Side-chain swaps in a nanobody directed at an RsbU N-terminal domain

The starting design is a 118-residue nanobody that sits against helices and an adjoining loop of its target, the phosphoserine phosphatase RsbU N-terminal domain-containing protein from Actinomycetes. All structures and binding outcomes here come from a structure prediction model, not from measurement.

Target sequence: MTRLEDLLRDYRAAFLRYLPQRSEAALALGYQLGRNAIDDRVSLLNLVGVHHRVLAEVLAGAPEQDIPSITAAASDFLVEVLSTFDMAHRSVHDRPAPFPMHE

Starting nanobody: EVQLVESGGGLVQPGGSLTLSCAASGFTSSILHMAWYRQAPGKKRELVAGVFSSGSTFYMDSVKGRFTISRDNAKNSVYLQMNSLRAEDTAVYYCAALVSNGGFSEYWGQGTLVTVSS

Here is the predicted structure of the unmutated complex.
């Protein structure tokens, strides 16, 4: 069982729970997915690929009237998942200069 | 009002088989997804198998080749055929449906216990 296949399983489960709830608790599952992906050294591109695959699964056969709502939910969920990568990226690359405190 | 009723759980020896059934009633809207989840004592509920409205199915890795999900649209039912059962499959199994009805609603059954023990 691969790390990517584990991520796909967990992403699918969390997103399917998020759609009907749209809650902070369900979004926390998305945040945890991002944390786990960093810990497991899953690349950002693989994570986005998992998102796209899960979204395609949900959209296939969905009534046309639901497509905007599913897509909006998917966008909000992805932002939550990616928030951990943004924080990790900033902690590595965004080191403030100690100017105001030293001058 | 949508209702999901599971049946088919029980005690079975390792290597045995069970078929779980979930009958959905009271809905007139699109069912986007039907799935089986399970929760073992002291563990979080996990997605075991599911079927999307497209007919596409998926399974968690540990049950692939042993479990088969199927859906009977005429009876509004979903089934989980479980073969080659192992002790680690012991759990309460829940049926869930994701329904479109002007928004998205998640419905859960009451759960049915599967015990795999010598």
């Amino acid at each position: 069982m691969t790390r990517l296949e584990d991520l796909l399983r967990d992403y699918r489960a969390a997103f399917l729970r998020y759609l009907p709830q749209r809650s902070e608790a369900a979004l926390a599952l998305g945040y945890q997915l991002g944390r786990n992906a960093i810990d497991d050294r899953v690349s950002l591109l693989n994570l986005v690929g998992v998102h796209h695959r899960v979204l395609a699964e949900v959209l296939a056969g969905a009534p046309e009237q639901d497509i905007p709502s599913i897509t909006a939910a998917a966008s909000d969920f992805l932002v939550e998942v990616l928030s951990t990568f943004d924080m990790a990226h900033r902690s590595v690359h965004d080191r403030p200069a100690p100017f105001p405190m030293h001058e | 009002e949508v209702q999901l009723v599971e049946s088919g759980g029980g005690l079975v020896q390792p290597g045995g088989s069970l078929t779980l059934s979930c009958a959905a009633s009271g809905f007139t809207s699109s069912i986007l997804h039907m799935a089986w989840y399970r929760q073992a004592p002291g563990k979080k509920r996990e997605l075991v198998a599911g079927v999307f409205s497209s007919g596409s199915t998926f399974y968690m890795d540990s049950v692939k080749g042993r479990f088969t999900i199927s859906r009977d649209n005429a009876k509004n039912s979903v089934y989980l055929q479980m073969n080659s059962l192992r002790a680690e499959d012991t759990a309460v199994y829940y049926c869930a449906a994701l329904v479109s009805n002007g928004g998205f609603s998640e419905y859960w059954g009451q759960g049915t216990l599967v015990t795999v023990s010598s």

Residues are numbered sequentially along each chain, without an antibody scheme. In the binder's CDR1, S30, L32 and H33 rest on target P63, A62 and L16, respectively. In CDR2, F52 lies against target E57 and V58, S53 hydrogen-bonds to the backbone of target G61, S54 meets target A60, and F58 covers target R12 and L16. In CDR3, L98 touches target L19 and P20, S100 hydrogen-bonds to target D66, F104 spans target L19, P20, D66, S69 and I70, and E106 forms a salt bridge with target R17. Each candidate is compared with the parent sequence, meaning the best design so far.

1. S56I+S100Y makes the nanobody far less likely to bind, by the model. Binder S56 has no steady partner, whereas S100 hydrogen-bonds to target D66. Both serines give way to bulkier side chains, and the candidate cannot be placed reliably. Losing the hydrogen bond may contribute, but neither swap can be judged alone. The starting design remains the parent sequence.

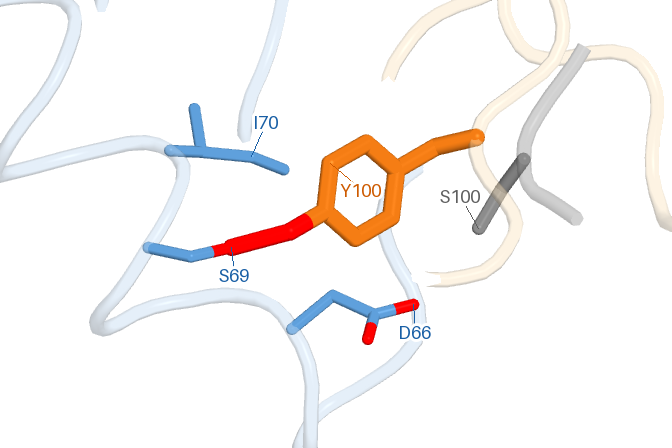
S100Y near target D66, S69 and I70, with the old side chain in gray, the new one in orange and target residues in blue. Only one of the repeated predictions is pictured each time, with dashes for its possible hydrogen bonds; the discussion ignores those that don't recur across predictions.

2. With H33D+S54G+F58D, binding is predicted to be less likely. The binder rings at 33 and 58 both cover target L16, and S54 touches target A60. No dependable pose remains after the swaps, perhaps because two charged carboxylates make poor cover for a hydrophobic leucine. The parent sequence stands.

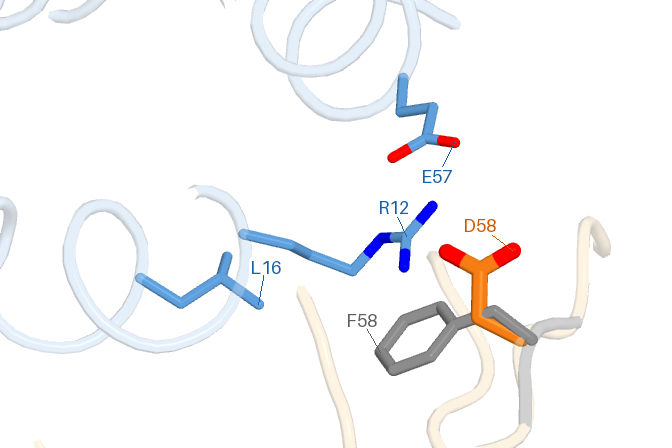
F58D laid onto the earlier design's pose, with target R12, L16 and E57.

3. The candidate L32W+F52Y+S53Y is much less likely to bind, by the model, and is dropped. In the parent sequence these positions meet target A62, E57 and V58, and the G61 backbone. Enlarging all three together may crowd the end of the target helix and the following loop, although the candidate's placement is too uncertain to show this.

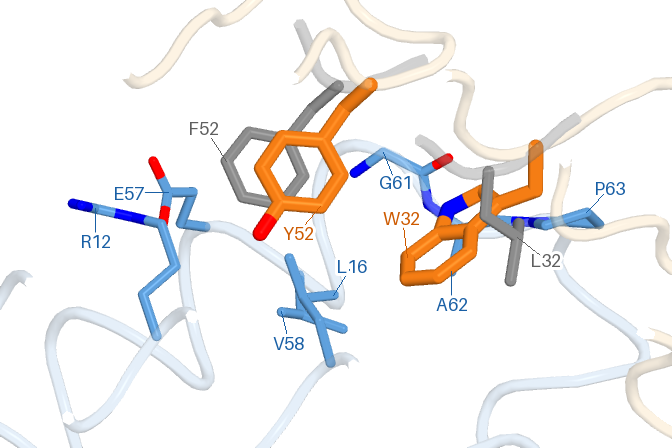
L32W+F52Y with target residues including E57, V58, G61 and A62.

4. For S53E+S54G+F58N, the model finds binding less likely, and the swaps are not kept. The binder gives up the serines that meet target G61 and A60, along with the ring over target R12 and L16. It finds no convincing pose, possibly because it has less nonpolar surface and the glycine loosens CDR2.

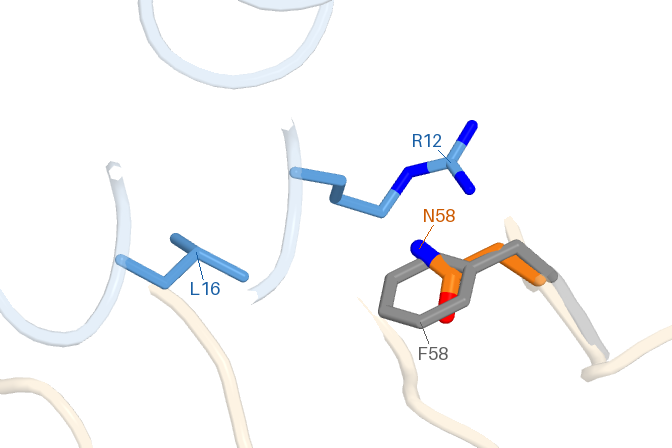
F58N laid onto the earlier design's pose, with target R12 and L16.

5. L32F+H33Y+F58H gives a nanobody that is more likely to bind, by the model. Where binder L32 reaches only target A62, F32 also lies against V58 and G61. Binder Y33 keeps the contact with target L16, while H58 retains target R12 but leaves L16. Elsewhere, binder S100 gains target P63, and binder S54 and F104 lose target A60 and S69, respectively. The broad phenyl ring at 32 plausibly covers the helix-to-loop junction better, though its effect is not isolated. This candidate becomes the parent sequence.

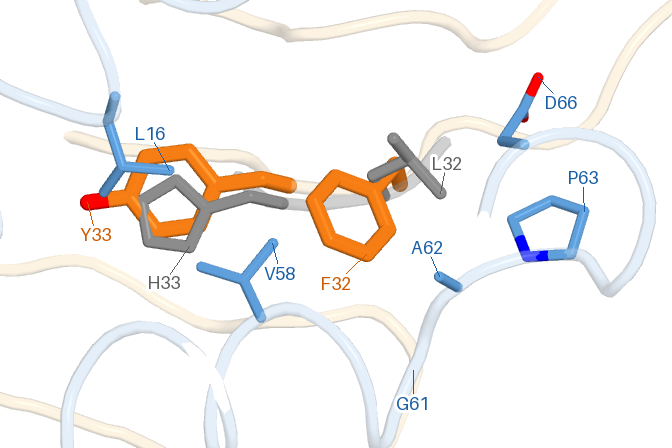
L32F+H33Y with target residues including L16, V58, G61 and A62.

6. After F52M+S53L+H58D, predicted binding is far less likely, so the parent sequence is unchanged. Binder F52 rests on target L16, E57 and V58, S53 bonds to the target G61 backbone, and H58 touches target R12. Leucine has no hydroxyl to offer that backbone, but without a trustworthy pose the loss cannot be traced to one swap.

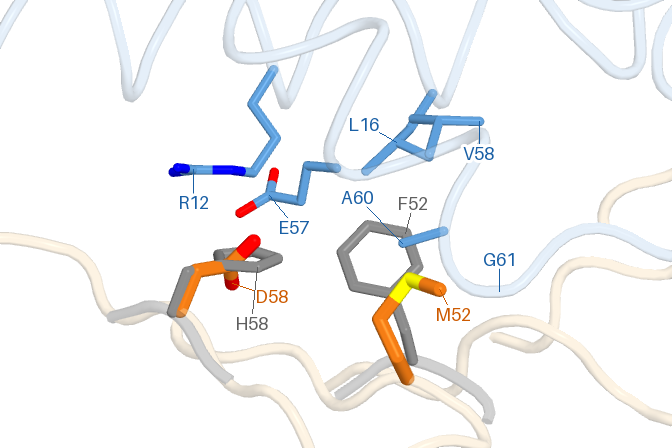
F52M+H58D laid onto the earlier design's pose, near target R12, L16, E57 and V58.

7. The model rates F32I+Y33F+H58L as much less likely to bind, and it is set aside. The binder loses its flat ring against target V58, G61 and A62, the hydroxyl of the tyrosine beside target L16, and its polar ring beside target R12. No clear pose emerges, suggesting that hydrophobicity alone does not substitute for shape.

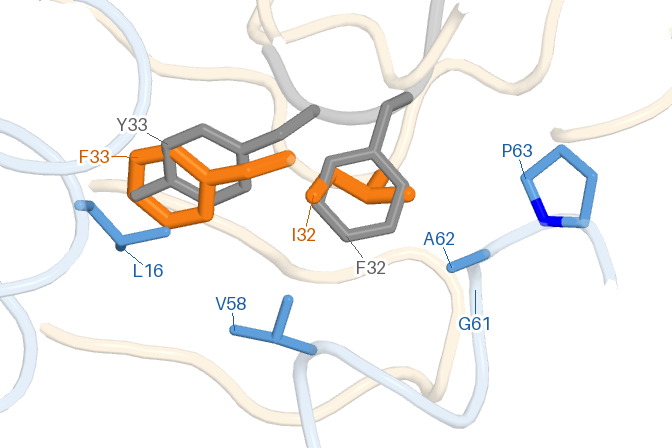
F32I+Y33F with target L16, V58, G61, A62 and P63.

8. F32Y+Y33F+S53G leaves the design far less likely to bind, by the model. A hydroxyl is added to the binder ring facing target V58 and A62 and removed from the one facing target L16, while the serine bonded to target G61 becomes glycine. The resulting placement is unreliable. Y33F is shared with the preceding candidate, which casts suspicion on it without isolating it. None of these swaps is kept.

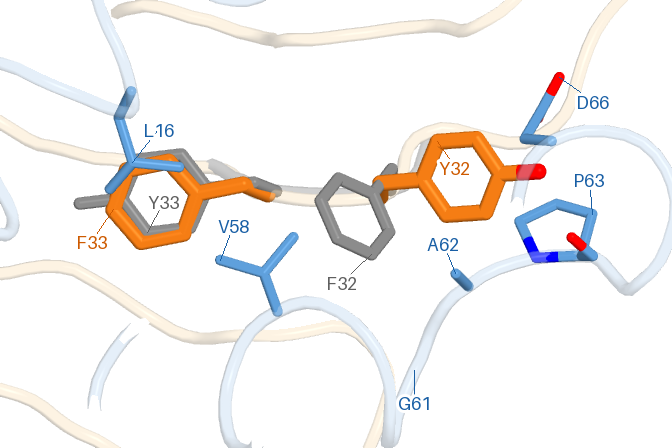
F32Y+Y33F laid onto the earlier design's pose, near target L16, V58, G61 and A62.

9. With H58D+S100Y, the model judges binding much less likely, and the parent sequence stays. Binder H58 touches target R12, and S100 touches target P63 while hydrogen-bonding to D66. Aspartate could in principle pair with the arginine and tyrosine could stack on the proline, yet no credible pose results. The contacts do not explain this outcome.

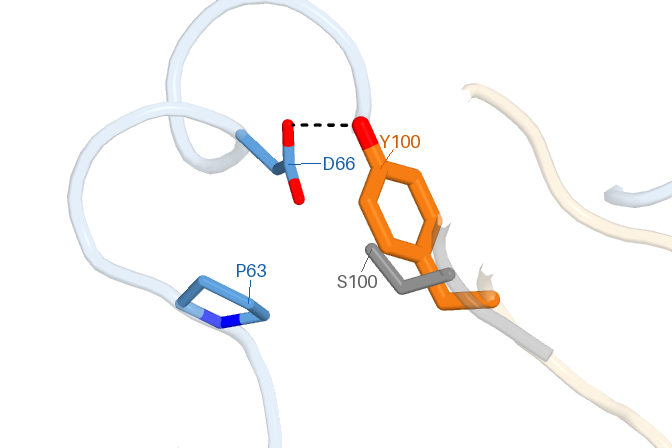
S100Y beside target P63 and D66.

10. The candidate S53G+L98Q+F104R is far less likely to bind, by the model, and is discarded. Binder L98 and F104 cover a largely nonpolar patch formed by target L19, P20 and I70. Glutamine and arginine would be costly to bury there, which may explain why no pose is well supported. The serine bonded to target G61 is also gone.

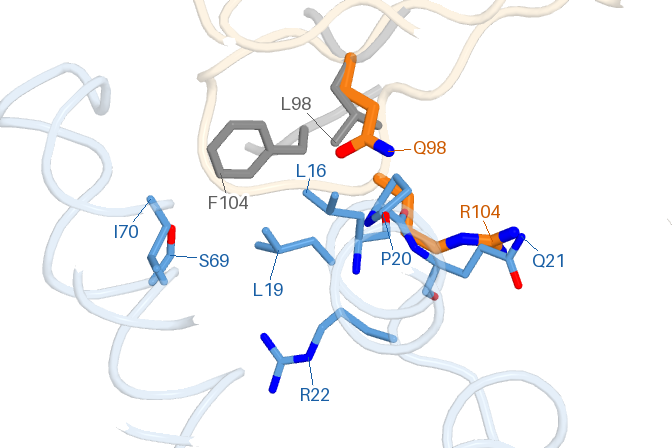
L98Q+F104R laid onto the earlier design's pose, near target L16, L19, P20 and I70.

11. S56I+H58D+F104V makes binding more likely, by the model, and the pose shifts. Binder I56 reaches target E57, where serine had no steady contact. Binder D58 lies against target R9 and R12 and forms a salt bridge with R12. Binder V104 keeps target L19, P20 and I70 but leaves D66, which now hydrogen-bonds to the backbone of binder N101 and G102. Binder F52 gains target R12, while binder F32, L47 and S53 lose target A62, A13 and the G61 bond, respectively. Charge pairing and a closer approach of CDR3 may together outweigh these losses. All three swaps enter the parent sequence.

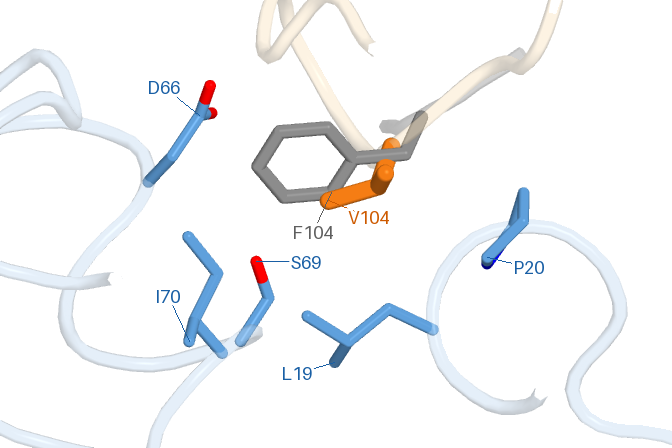
F104V with target L19, P20, D66, S69 and I70.

12. For L98M+S100V+N101K, predicted binding is much less likely, and the parent sequence is retained. Binder L98 rests on target L16, while S100 and the N101 backbone hydrogen-bond to target D66. Valine lacks the serine hydroxyl and its branching could distort CDR3, but the candidate has no reliable pose in which to check this.

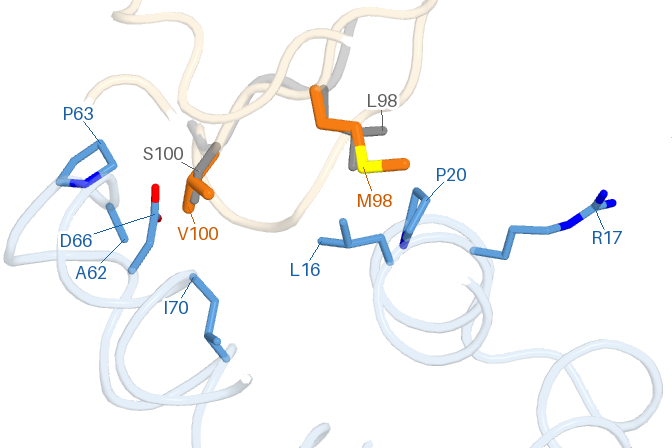
L98M+S100V with target residues including L16, P20, P63 and D66.

13. G103R+V104F is far less likely to bind, by the model, and is not carried forward. Binder G103 only grazes target D66, and V104 sits on target L19, P20 and I70. Although earlier designs accommodate phenylalanine at 104, this candidate cannot be placed with confidence. The added bulk, or the loss of glycine's flexibility, may disturb the turn that now faces target D66.

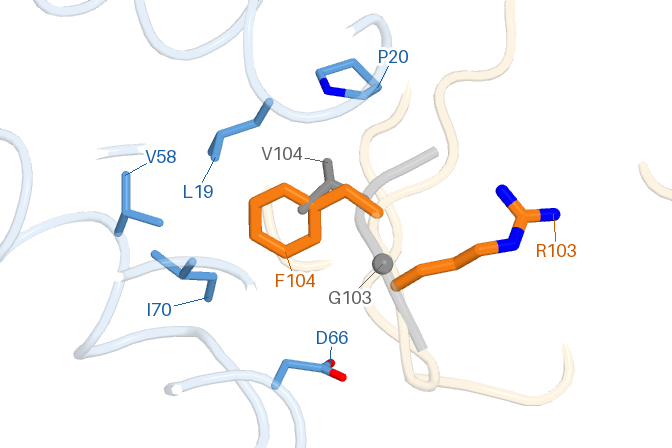
G103R+V104F with target L19, P20, V58, D66 and I70.

14. With F52L+S100Y, the nanobody is far more likely to bind, by the model. Binder Y100 trades the serine's bond to target D66 for one to the target V58 backbone, and lies against V58, G61, A62, P63 and I70. Binder L52 keeps only target E57, releasing R12, L16 and V58. Binder F32 exchanges target G61 for L16, binder Y37 gains target R17, and binder N101 loses its backbone bond to target D66. Since S100Y also occurs in candidates 1 and 9, its value appears to depend on its surroundings; smaller side chains at 52 and 104 may make room for the ring. This candidate becomes the parent sequence.

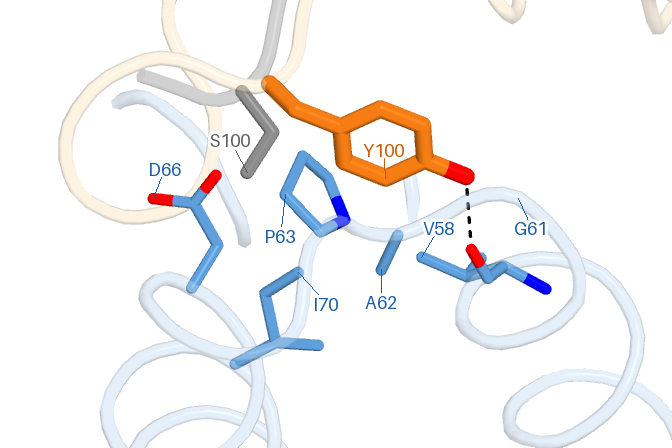
S100Y with target V58, G61, A62, P63, D66 and I70.

15. The model finds F32T+Y33T+L98V much less likely to bind, so the parent sequence holds. All three original binder residues touch target L16. Once they are shortened, the nanobody adopts a different pose, with T32 brushing target V79, T33 on target M87 and V98 on target R90. The move suggests that their combined cover over L16 anchors the original site.

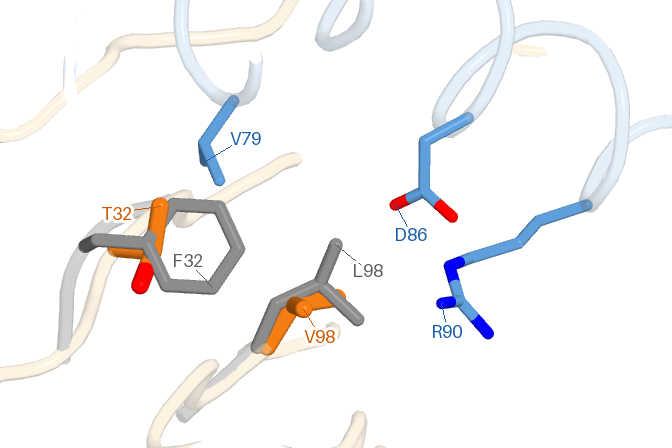
F32T+L98V with the old binder laid onto the new pose, near target V79, D86 and R90.

16. I56S+Y100S makes predicted binding far less likely, and both swaps are rejected. Binder S56 only skims target R12 and E57. Binder S100 keeps target P63 and recovers the D66 bond, but loses V58, G61, A62 and I70. Hydrogen bonds from binder N101 to target Q65 and D66, and renewed contact between binder F32 and target G61, evidently do not compensate. The lost tyrosine packing seems the larger cost, though the two swaps are not separated.

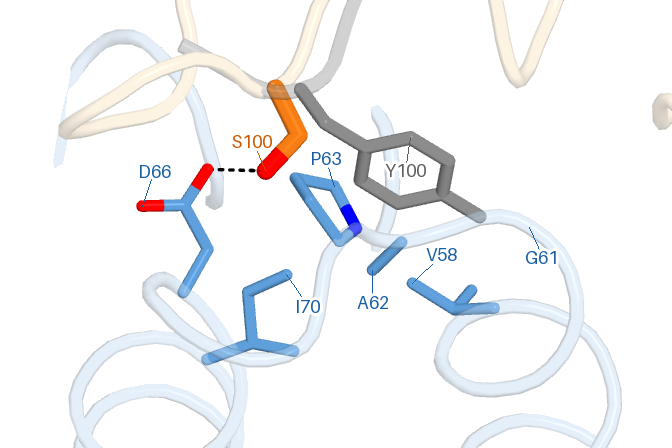
Y100S with target V58, G61, A62, P63, D66 and I70.

17. The candidate Y59R+V104W is much less likely to bind, by the model, and the parent sequence stands. Binder Y59 lies at the edge of target R9, where arginine could bring repulsion. Tryptophan may also be too large for the space that binder V104 occupies against target L19, P20 and I70. With no dependable pose, either explanation remains possible.

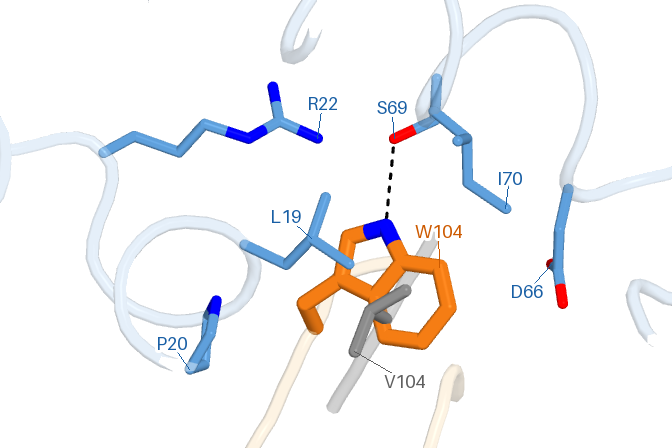
V104W with target residues including L19, P20, D66 and I70.

The best design overall is candidate 14, which differs from the start by L32F+H33Y+F52L+S56I+F58D+S100Y+F104V. By the model, it is far more likely to bind than the starting design, and its interface is predicted with confidence.

Final nanobody: EVQLVESGGGLVQPGGSLTLSCAASGFTSSIFYMAWYRQAPGKKRELVAGVLSSGITDYMDSVKGRFTISRDNAKNSVYLQMNSLRAEDTAVYYCAALVYNGGVSEYWGQGTLVTVSS

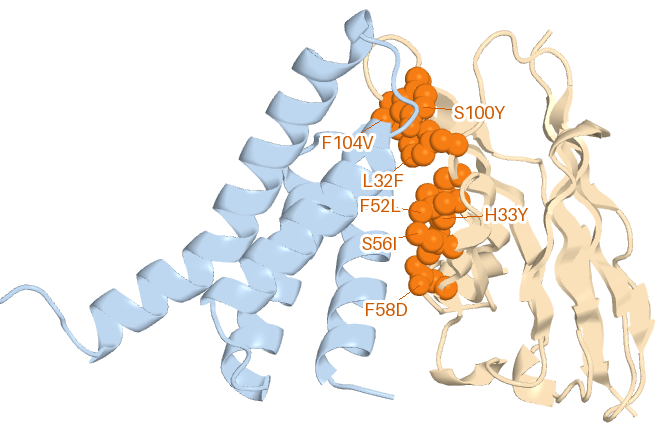
The whole final complex, with the target in pale blue, the binder in pale orange and side chains that differ from the start as orange spheres.

The predictions favor a binder that covers this target's nonpolar surface with side chains of complementary size. Aromatic F32 and Y33, together with L98, cover target L16. Tyrosine at binder position 100 lies along the target's G61–P63 loop and I70 while hydrogen-bonding to the V58 backbone. It is favored only in the design that also has compact hydrophobic residues at 52 and 104, the latter resting on target L19, P20 and I70.

Around this core, the favored design places L52 and I56 against target E57, pairs acidic D58 and D61 with target R12 and R9, respectively, and presents the backbone of G102 and G103 to target D66. The predictions disfavor combinations that shrink the cover over target L16, put polar or charged groups on the target's L19–P20 patch, or add bulk at binder positions 103 and 104. Because every candidate carries several swaps, these preferences apply to residues in combination, and a side chain that fares poorly in one setting can suit another.